Nanobody variants against an Hpt domain-containing protein

The target was an Hpt domain-containing protein from Eubacteriales.

Target sequence: MTIKQCYQAMGADFEEIFQRIPSEAMIRKFAVKFPEDKSFAELTKALEQGDVETAFRAAHTIKGLCLTLGFSHLTAPASELTELLRAGRLDGSEALYDQLAQAYNRTVELLRAVD

Starting nanobody, numbered sequentially along the chain: EVQLLESGGGEVQPGGSLRLSCAASGFTLSFRTMSWYRQAPGKQREWVSTISYDGSTLYAESVKGRFTISRDNAKNTLYLQMSSLRAEDTAVYYCARKRLGVLNIRNPASYDVWGQGTLVTVKP

The predicted pose of the binder on its target:
Amino acid sequence: MTIKQCYQAMGADFEEIFQRIPSEAMIRKFAVKFPEDKSFAELTKALEQGDVETAFRAAHTIKGLCLTLGFSHLTAPASELTELLRAGRLDGSEALYDQLAQAYNRTVELLRAVD
Amino acid sequence: EVQLLESGGGEVQPGGSLRLSCAASGFTLSFRTMSWYRQAPGKQREWVSTISYDGSTLYAESVKGRFTISRDNAKNTLYLQMSSLRAEDTAVYYCARKRLGVLNIRNPASYDVWGQGTLVTVKP
Repeated sequence: MTIKQCYQAMGADFEEIFQRIPSEAMIRKFAVKFPEDKSFAELTKALEQGDVETAFRAAHTIKGLCLTLGFSHLTAPASELTELLRAGRLDGSEALYDQLAQAYNRTVELLRAVD
Repeated sequence: EVQLLESGGGEVQPGGSLRLSCAASGFTLSFRTMSWYRQAPGKQREWVSTISYDGSTLYAESVKGRFTISRDNAKNTLYLQMSSLRAEDTAVYYCARKRLGVLNIRNPASYDVWGQGTLVTVKP
């Protein structure tokens, strides 16, 4: 599939990122590297270990990357999780993490199908 | 809604094999630490095996070399392949999802979601 089709399938707004990066080829180049970023794995590890400070930094990095790439479907749960962790809270993070993880898994699956 | 559903239990002769399945819905199984527990009649739930979020596996001493925990990410399903079954393996088998931020995998209180269980009976 094309990167434009991929954005549509994940529920992101391709036109929004095209406004900021007016090159489909450049958007594809950056977006297909998203599965290589280690921040989600770091978030998972930190949350499983109860390391709230490390989890906050990982979630904040994910939020920033998703904002840059226009992955609005990830930005919302990543932002909510970031603010909960900034406050030093682990309580309530399970549901936000599960939402983010499901959307992340779908996003990575779609990006790996880009030509 | 988060749910776990076990299947694959049944009767088997000593030395036989069974494969248990645990279908997960409402979360991505491969990003969480998952365990199998079992409970024989009149006994407490006993830890059997864990597959961690990173894919590493651990086994109770009583099942090492006979049981294999695995998962299929595409099917969002956890498995327990049981072989060389013995009468003492007779129990209801449960899959469970570990709470975030809790390290003790061998304590049932560490788990926030449980399946209904599937009965495994190994004939005497």

All structures and binding outcomes described here were predicted by computation, and none was measured.

1. The Leu100Phe variant probably bound the target better, by prediction, and became the incumbent, the design to beat. In the binder's CDR3, leucine had rested against target Leu47, Glu48, Glu94 and Tyr97. Phenylalanine kept those neighbours, reached target Leu90 and added a backbone hydrogen bond to target Glu94. The larger ring apparently filled the site more fully, outweighing the loss of binder Phe31's backbone hydrogen bond to target Tyr97.

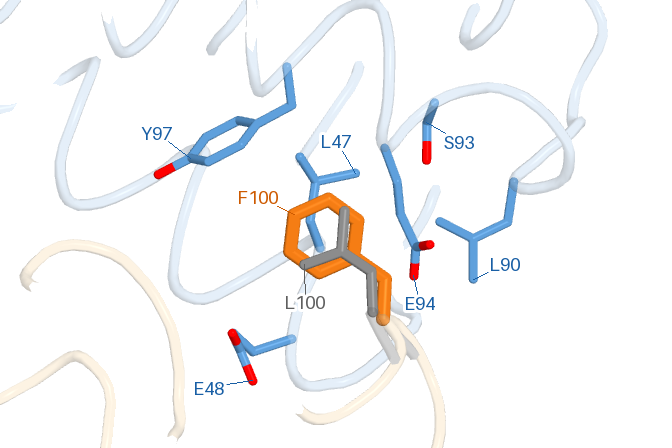
Leu100Phe, with the old side chain in gray, the new in orange, and target Leu47, Glu48, Leu90, Ser93, Glu94 and Tyr97 in blue. Throughout, dashed lines are the polar contacts of just the one model drawn; the text counts only contacts that most of the models share.

2. For predicted binding, Met34Val+Asp112Ser was harmful. Binder position 34 made no lasting target contact before or after. In CDR3, Asp112 had sat near the like charge of target Glu94, whereas serine hydrogen-bonded to target Glu48 in a different pose. That seemingly favourable exchange did not explain the decline, which could not be assigned to either edit.

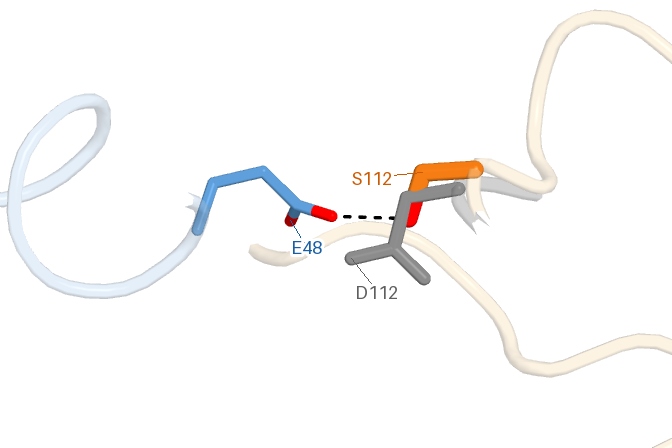
Asp112Ser and target Glu48, with the old binder laid onto the new pose.

3. Taken alone, Phe31His may well have bound far less tightly than the incumbent, as modelled. Phenylalanine in CDR1 had nestled among target Phe40, Tyr97, Ala101, Tyr104 and Asn105; histidine met only target Thr44. Binder Phe27 and Arg32 also lost their hold on target Asp98, and new contacts elsewhere did not compensate. The smaller, more polar ring presumably suited this largely hydrophobic patch poorly.

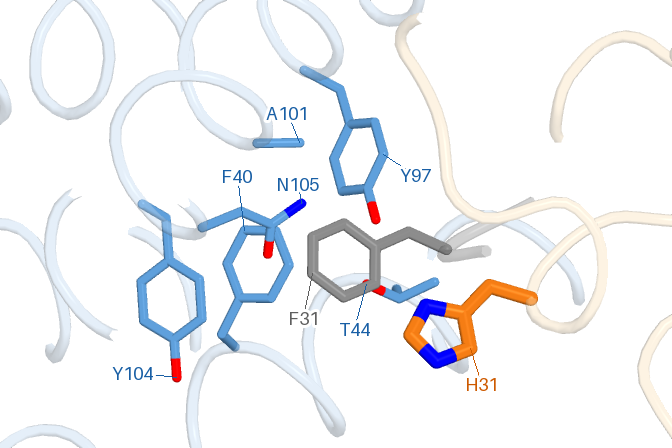
Phe31His with target Phe40, Thr44, Tyr97, Ala101, Tyr104 and Asn105.

4. The Gly101Ser variant probably bound worse, according to the prediction. Serine preserved this CDR3 position's main-chain hydrogen bonds with target Leu47 and Glu48, and its hydroxyl bonded to the Leu47 backbone. However, target Glu48 lost its salt bridge with binder Arg32 and its hydrogen bonds with binder Thr33, suggesting that accommodating a side chain disturbed the neighbouring loop.

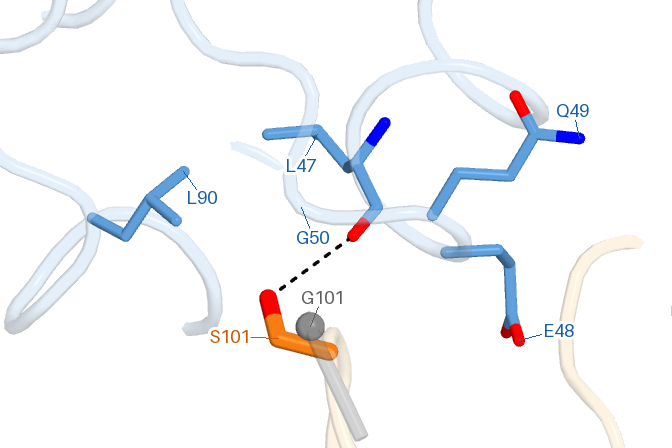
Gly101Ser with target Leu47, Glu48, Gln49, Gly50 and Leu90.

5. For computed binding, Gly26Arg was inconsequential, and the incumbent stayed. The CDR1 glycine had only grazed target Asp98 and Gln102. Arginine hydrogen-bonded to target Gln102 through its backbone, while its charged side chain found no steady partner.

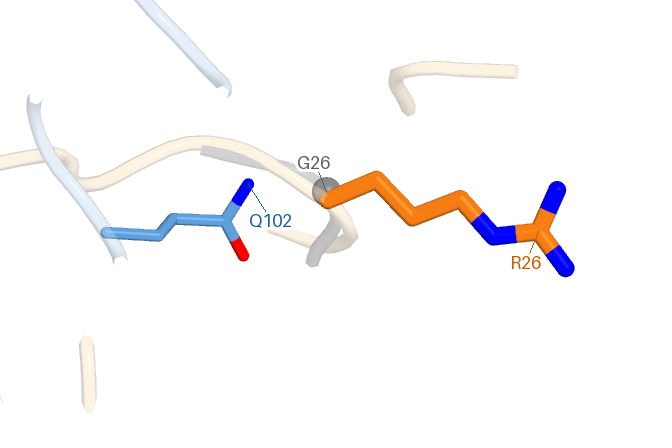
Gly26Arg beside target Gln102.

6. Taken together, Leu58Glu+Val102Gln may well have tightened predicted binding, and both edits were carried forward. Binder position 58, in CDR2, remained without steady target contact, and binder position 102 still only brushed target Glu48. Elsewhere, binder Lys98 gained a hydrogen bond to the backbone of that glutamate, and binder Leu103 settled against target Gln49. The benefit seemed indirect, and neither edit could be credited separately.

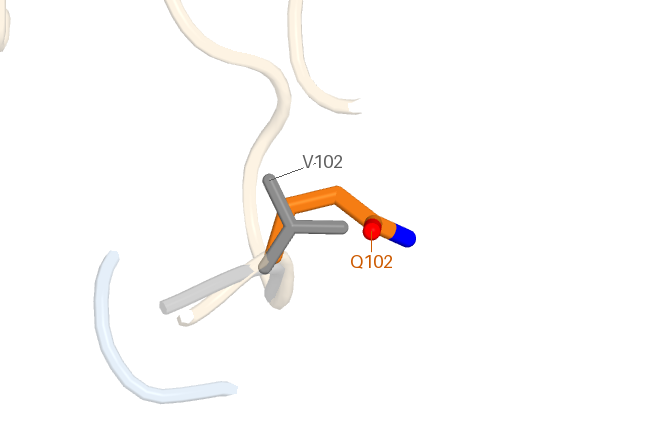
Val102Gln, with no target residue near enough to draw.

7. The Arg97Gln+Phe100Ile variant probably bound far worse, as computed. Glutamine gave up binder Arg97's salt bridge with target Asp98, and isoleucine lost the contacts that the incumbent's ring made with target Glu48 and Ser93. Hydrogen bonds from binder Thr33, Lys98 and Gly101 to target Glu48 were lost too. Missing charge, poorer filling or both could have been responsible.

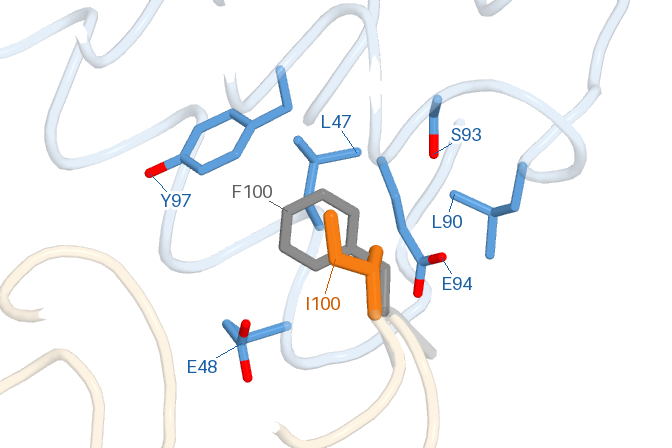
Phe100Ile with target Leu47, Glu48, Leu90, Ser93, Glu94 and Tyr97.

8. For modelled binding, Phe100Tyr was very harmful. Tyrosine touched target Leu90 in place of Ser93 and lacked the backbone hydrogen bond to target Glu94. Binder Phe31, Arg32 and Leu103 came away from target Tyr104, Tyr97 and Gln49, respectively. The added hydroxyl may have been hard to fit or bury, shifting the ring and the surrounding interface.

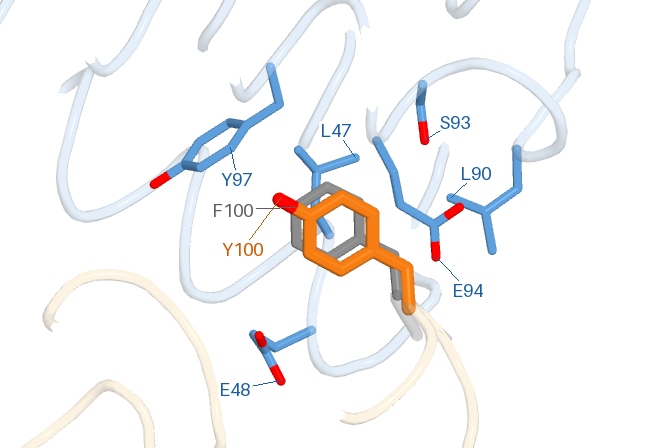
Phe100Tyr with target Leu47, Glu48, Leu90, Ser93, Glu94 and Tyr97.

9. The Tyr53Pro+Asp112Glu candidate was predicted to bind less tightly than the incumbent. Tyrosine in CDR2 had lain across target Thr44, Lys45 and Glu48, of which proline reached only Thr44. Binder Glu112 pressed against target Glu94, so like charges remained close. Lost aromatic surface and charge repulsion were both plausible costs, but the pairing did not separate them.

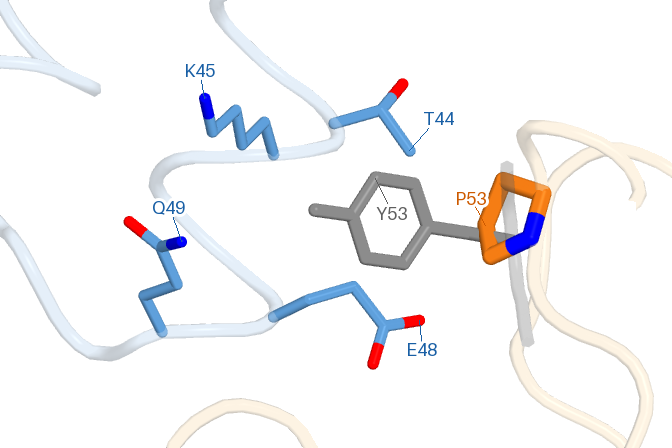
Tyr53Pro with target Thr44, Lys45, Glu48 and Gln49.

10. The Gly101Phe variant probably bound worse, as modelled. It kept the main-chain bonds to target Leu47 and Glu48 and added packing against target Gly50 and Leu90, while binder Arg32 and Arg97 gained salt bridges with target Glu94. Yet binder Lys98 lost its bond to the target Glu48 backbone, and binder Phe100 left target Ser93. As with serine, replacing glycine seemed to gain contacts at its neighbours' expense.

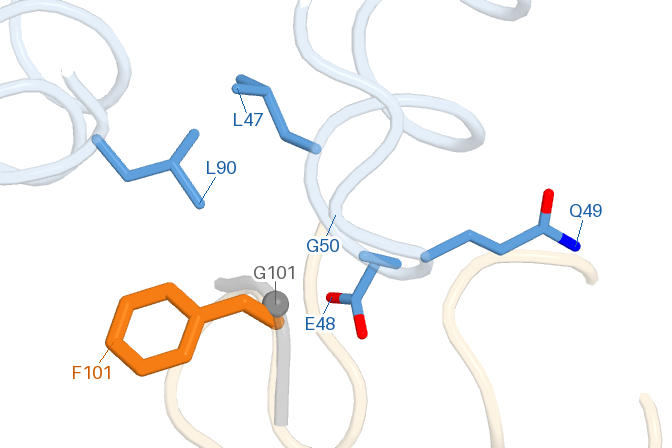
Gly101Phe with target Leu47, Glu48, Gln49, Gly50 and Leu90.

11. For predicted binding, Thr33Phe was detrimental. The CDR1 threonine had hydrogen-bonded to target Glu48 through backbone and hydroxyl alike. Phenylalanine merely leaned on that residue, and binder Arg32 lost its packing against target Tyr97. A nonpolar ring was presumably a poor substitute for a hydrogen-bond donor beside a carboxylate.

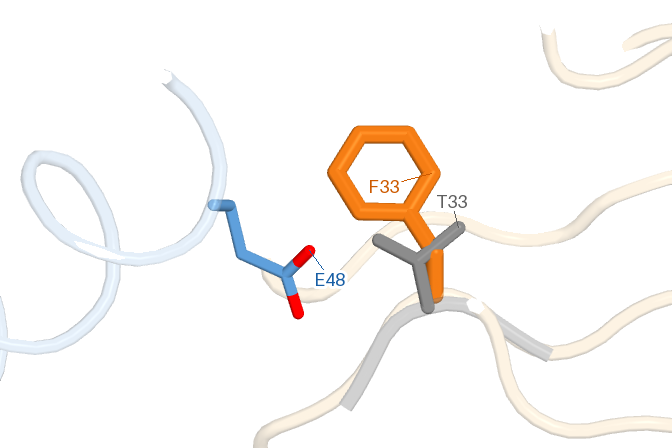
Thr33Phe beside target Glu48.

12. Taken alone, Thr28Val may well have bound more tightly, by prediction, and it became the incumbent. Threonine in CDR1 had only skimmed target Ala101, Gln102 and Asn105, whereas valine packed against them. Exchanging a hydroxyl for a methyl likely let a similarly shaped side chain sit closer to the helix, although binder Phe31 lost contact with target Tyr97.

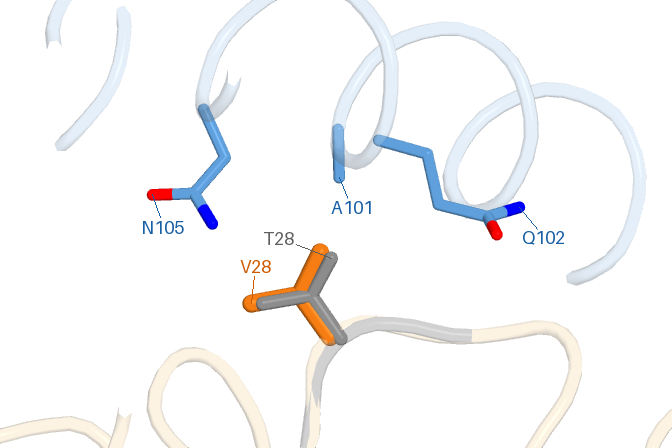
Thr28Val with target Ala101, Gln102 and Asn105.

13. The Arg99Gln+Phe100Thr variant probably bound far worse, as computed. Binder position 99 hardly met target Glu94 in either form. Threonine added a hydrogen bond to that glutamate but lost the ring's packing against target Ser93 and Tyr97, and binder Thr33, Lys98 and Leu103 also shed contacts. Removal of the ring was the likelier cause, though this candidate did not isolate it.

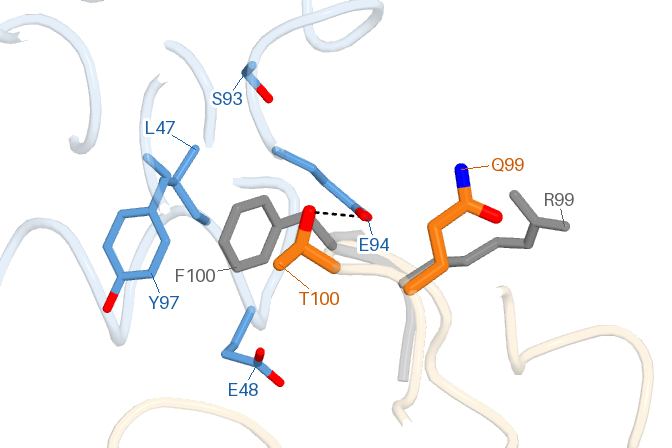
Arg99Gln+Phe100Thr with target Leu47, Glu48, Ser93, Glu94 and Tyr97.

14. For modelled binding, the binder edit Gln102Arg made little difference and was not kept. Glutamine and arginine each had only glancing contact with target Glu48. The added positive charge formed no salt bridge, perhaps because it lay too far toward the rim.

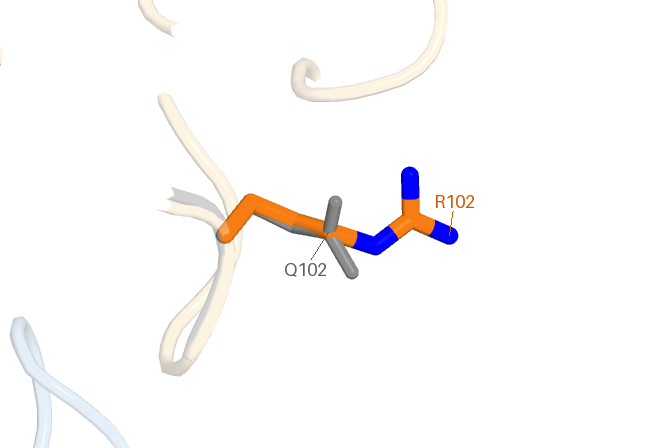
Gln102Arg, with no target residue near enough to draw.

15. On its own, Phe31Tyr was predicted to bind about as tightly as the incumbent, which remained in place. Tyrosine retained the packing against target Phe40, Ala101, Tyr104 and Asn105 and added a hydrogen bond to Asn105. This site apparently had room for a hydroxyl, though the new bond may only have repaid the cost of removing it from water.

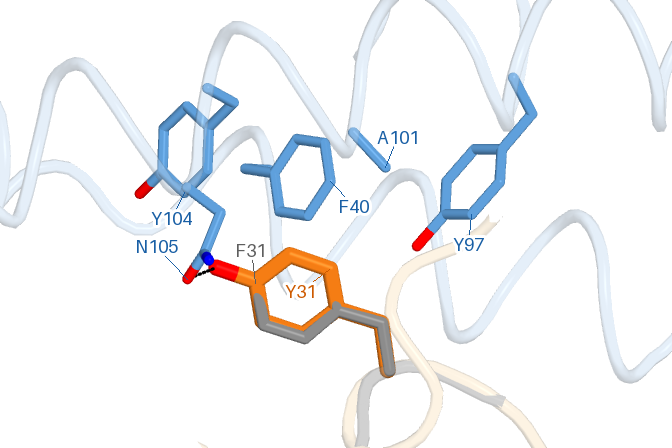
Phe31Tyr with target Phe40, Tyr97, Ala101, Tyr104 and Asn105.

16. The Gly26Phe variant probably bound about equally, by prediction, and was set aside. The incumbent's glycine already made a backbone hydrogen bond to target Gln102, and phenylalanine simply preserved it. As with arginine, the side chain seemed to contribute little.

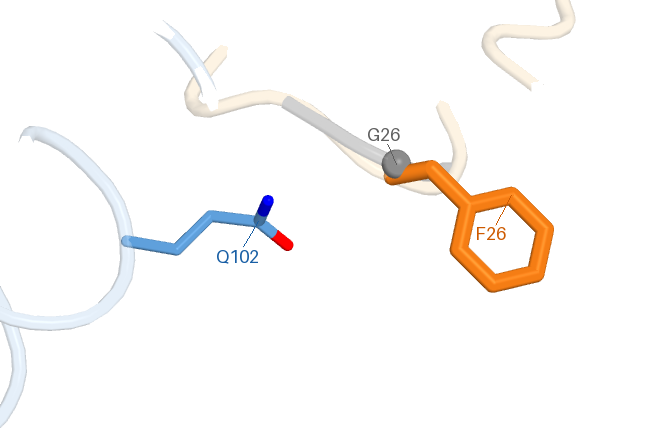
Gly26Phe beside target Gln102.

17. For computed binding, Phe27Arg was severely harmful. The CDR1 phenylalanine had rested against target Asp98, so arginine might have seemed a natural partner. The candidate could not be placed reliably on the target, however, leaving no contacts to explain the result. Possibly the ring had also supported the shape of CDR1.

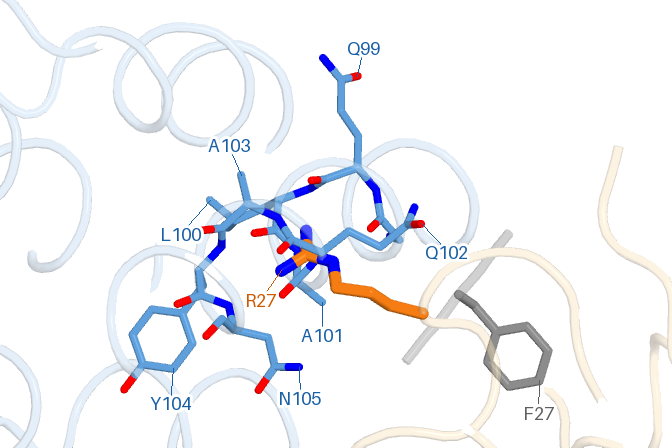
Phe27Arg laid onto the earlier design's pose, with target Asp98 through Asn105.

18. Applied to the incumbent that now carried Val28, Phe100Tyr may well have loosened predicted binding. The ring again exchanged target Ser93 for Leu90, and binder Arg32 and Leu103 again parted from target Tyr97 and Gln49. This time the backbone bond to target Glu94 survived and binder Phe31 regained target Tyr97, which may explain why the penalty was milder than before.

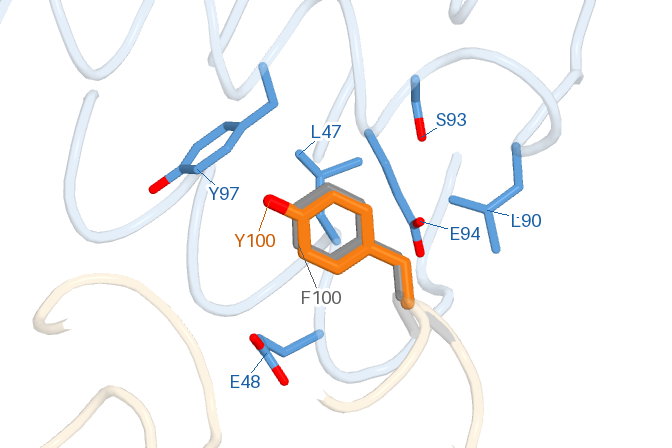
Phe100Tyr among target Leu47, Glu48, Leu90, Ser93, Glu94 and Tyr97.

19. The Lys98Tyr+Gln102Tyr variant probably bound worse, as modelled. Binder Lys98 had held target Glu48 by a salt bridge and a hydrogen bond to its backbone, whereas tyrosine scarcely reached it. Binder position 102 stayed peripheral, and binder Leu103 lost target Gln49. The missing lysine offered the simplest explanation, although the edits were not tested apart.

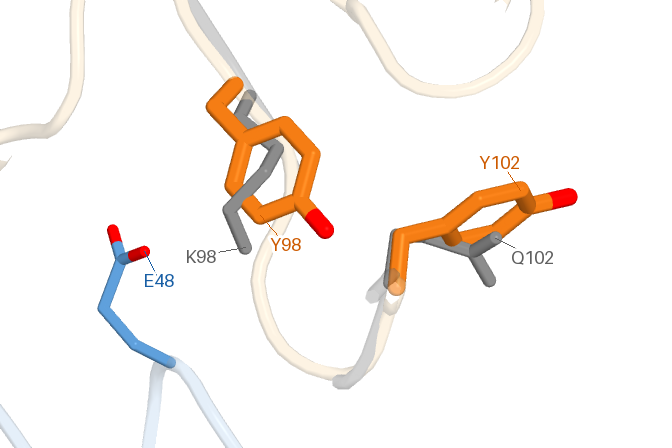
Lys98Tyr+Gln102Tyr with target Glu48.

The best design overall was candidate 12, which carried Thr28Val+Leu58Glu+Leu100Phe+Val102Gln. It was predicted to bind far better than the starting nanobody, with a confidently modelled interface.

Final sequence: EVQLLESGGGEVQPGGSLRLSCAASGFVLSFRTMSWYRQAPGKQREWVSTISYDGSTEYAESVKGRFTISRDNAKNTLYLQMSSLRAEDTAVYYCARKRFGQLNIRNPASYDVWGQGTLVTVKP

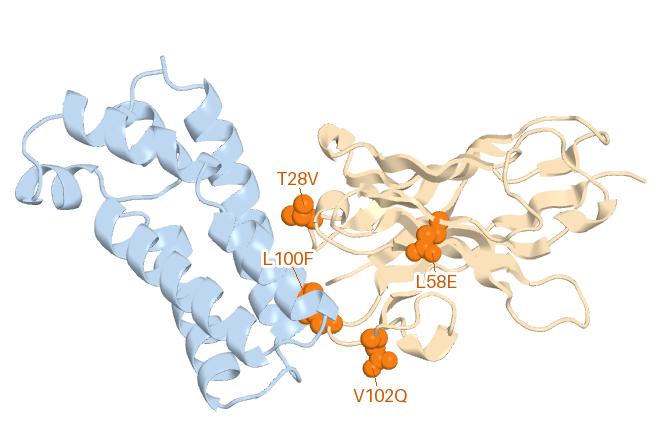
The whole final complex, with the target in pale blue, the binder in pale orange and side chains differing from the start as orange spheres.

The predictions favoured a binder that laid well-fitted nonpolar side chains against the target's helices. Binder position 100 did best with phenylalanine, beside target Leu47, Glu94 and Tyr97. Binder position 31 suited phenylalanine or tyrosine against target Phe40 and Tyr104, and position 28 preferred valine to threonine. The favoured design also kept its own Phe27 and Tyr53.

The favoured polar contacts centred on target Glu48, held by binder Arg32 and Lys98, the Thr33 hydroxyl and the Gly101 backbone, and on target Asp98, paired with binder Arg32 and Arg97. Support for binder Tyr53, Arg97 and Lys98 came only from their contacts and from paired edits. Binder position 26 tolerated arginine or phenylalanine, and position 102 arginine, without gain.

The predictions disfavoured, in the binder, histidine at 31, arginine at 27, phenylalanine at 33, tyrosine or smaller side chains at 100, and either replacement tried for Gly101. Added contacts were generally a poor trade when they disturbed the hydrogen bonds around target Glu48.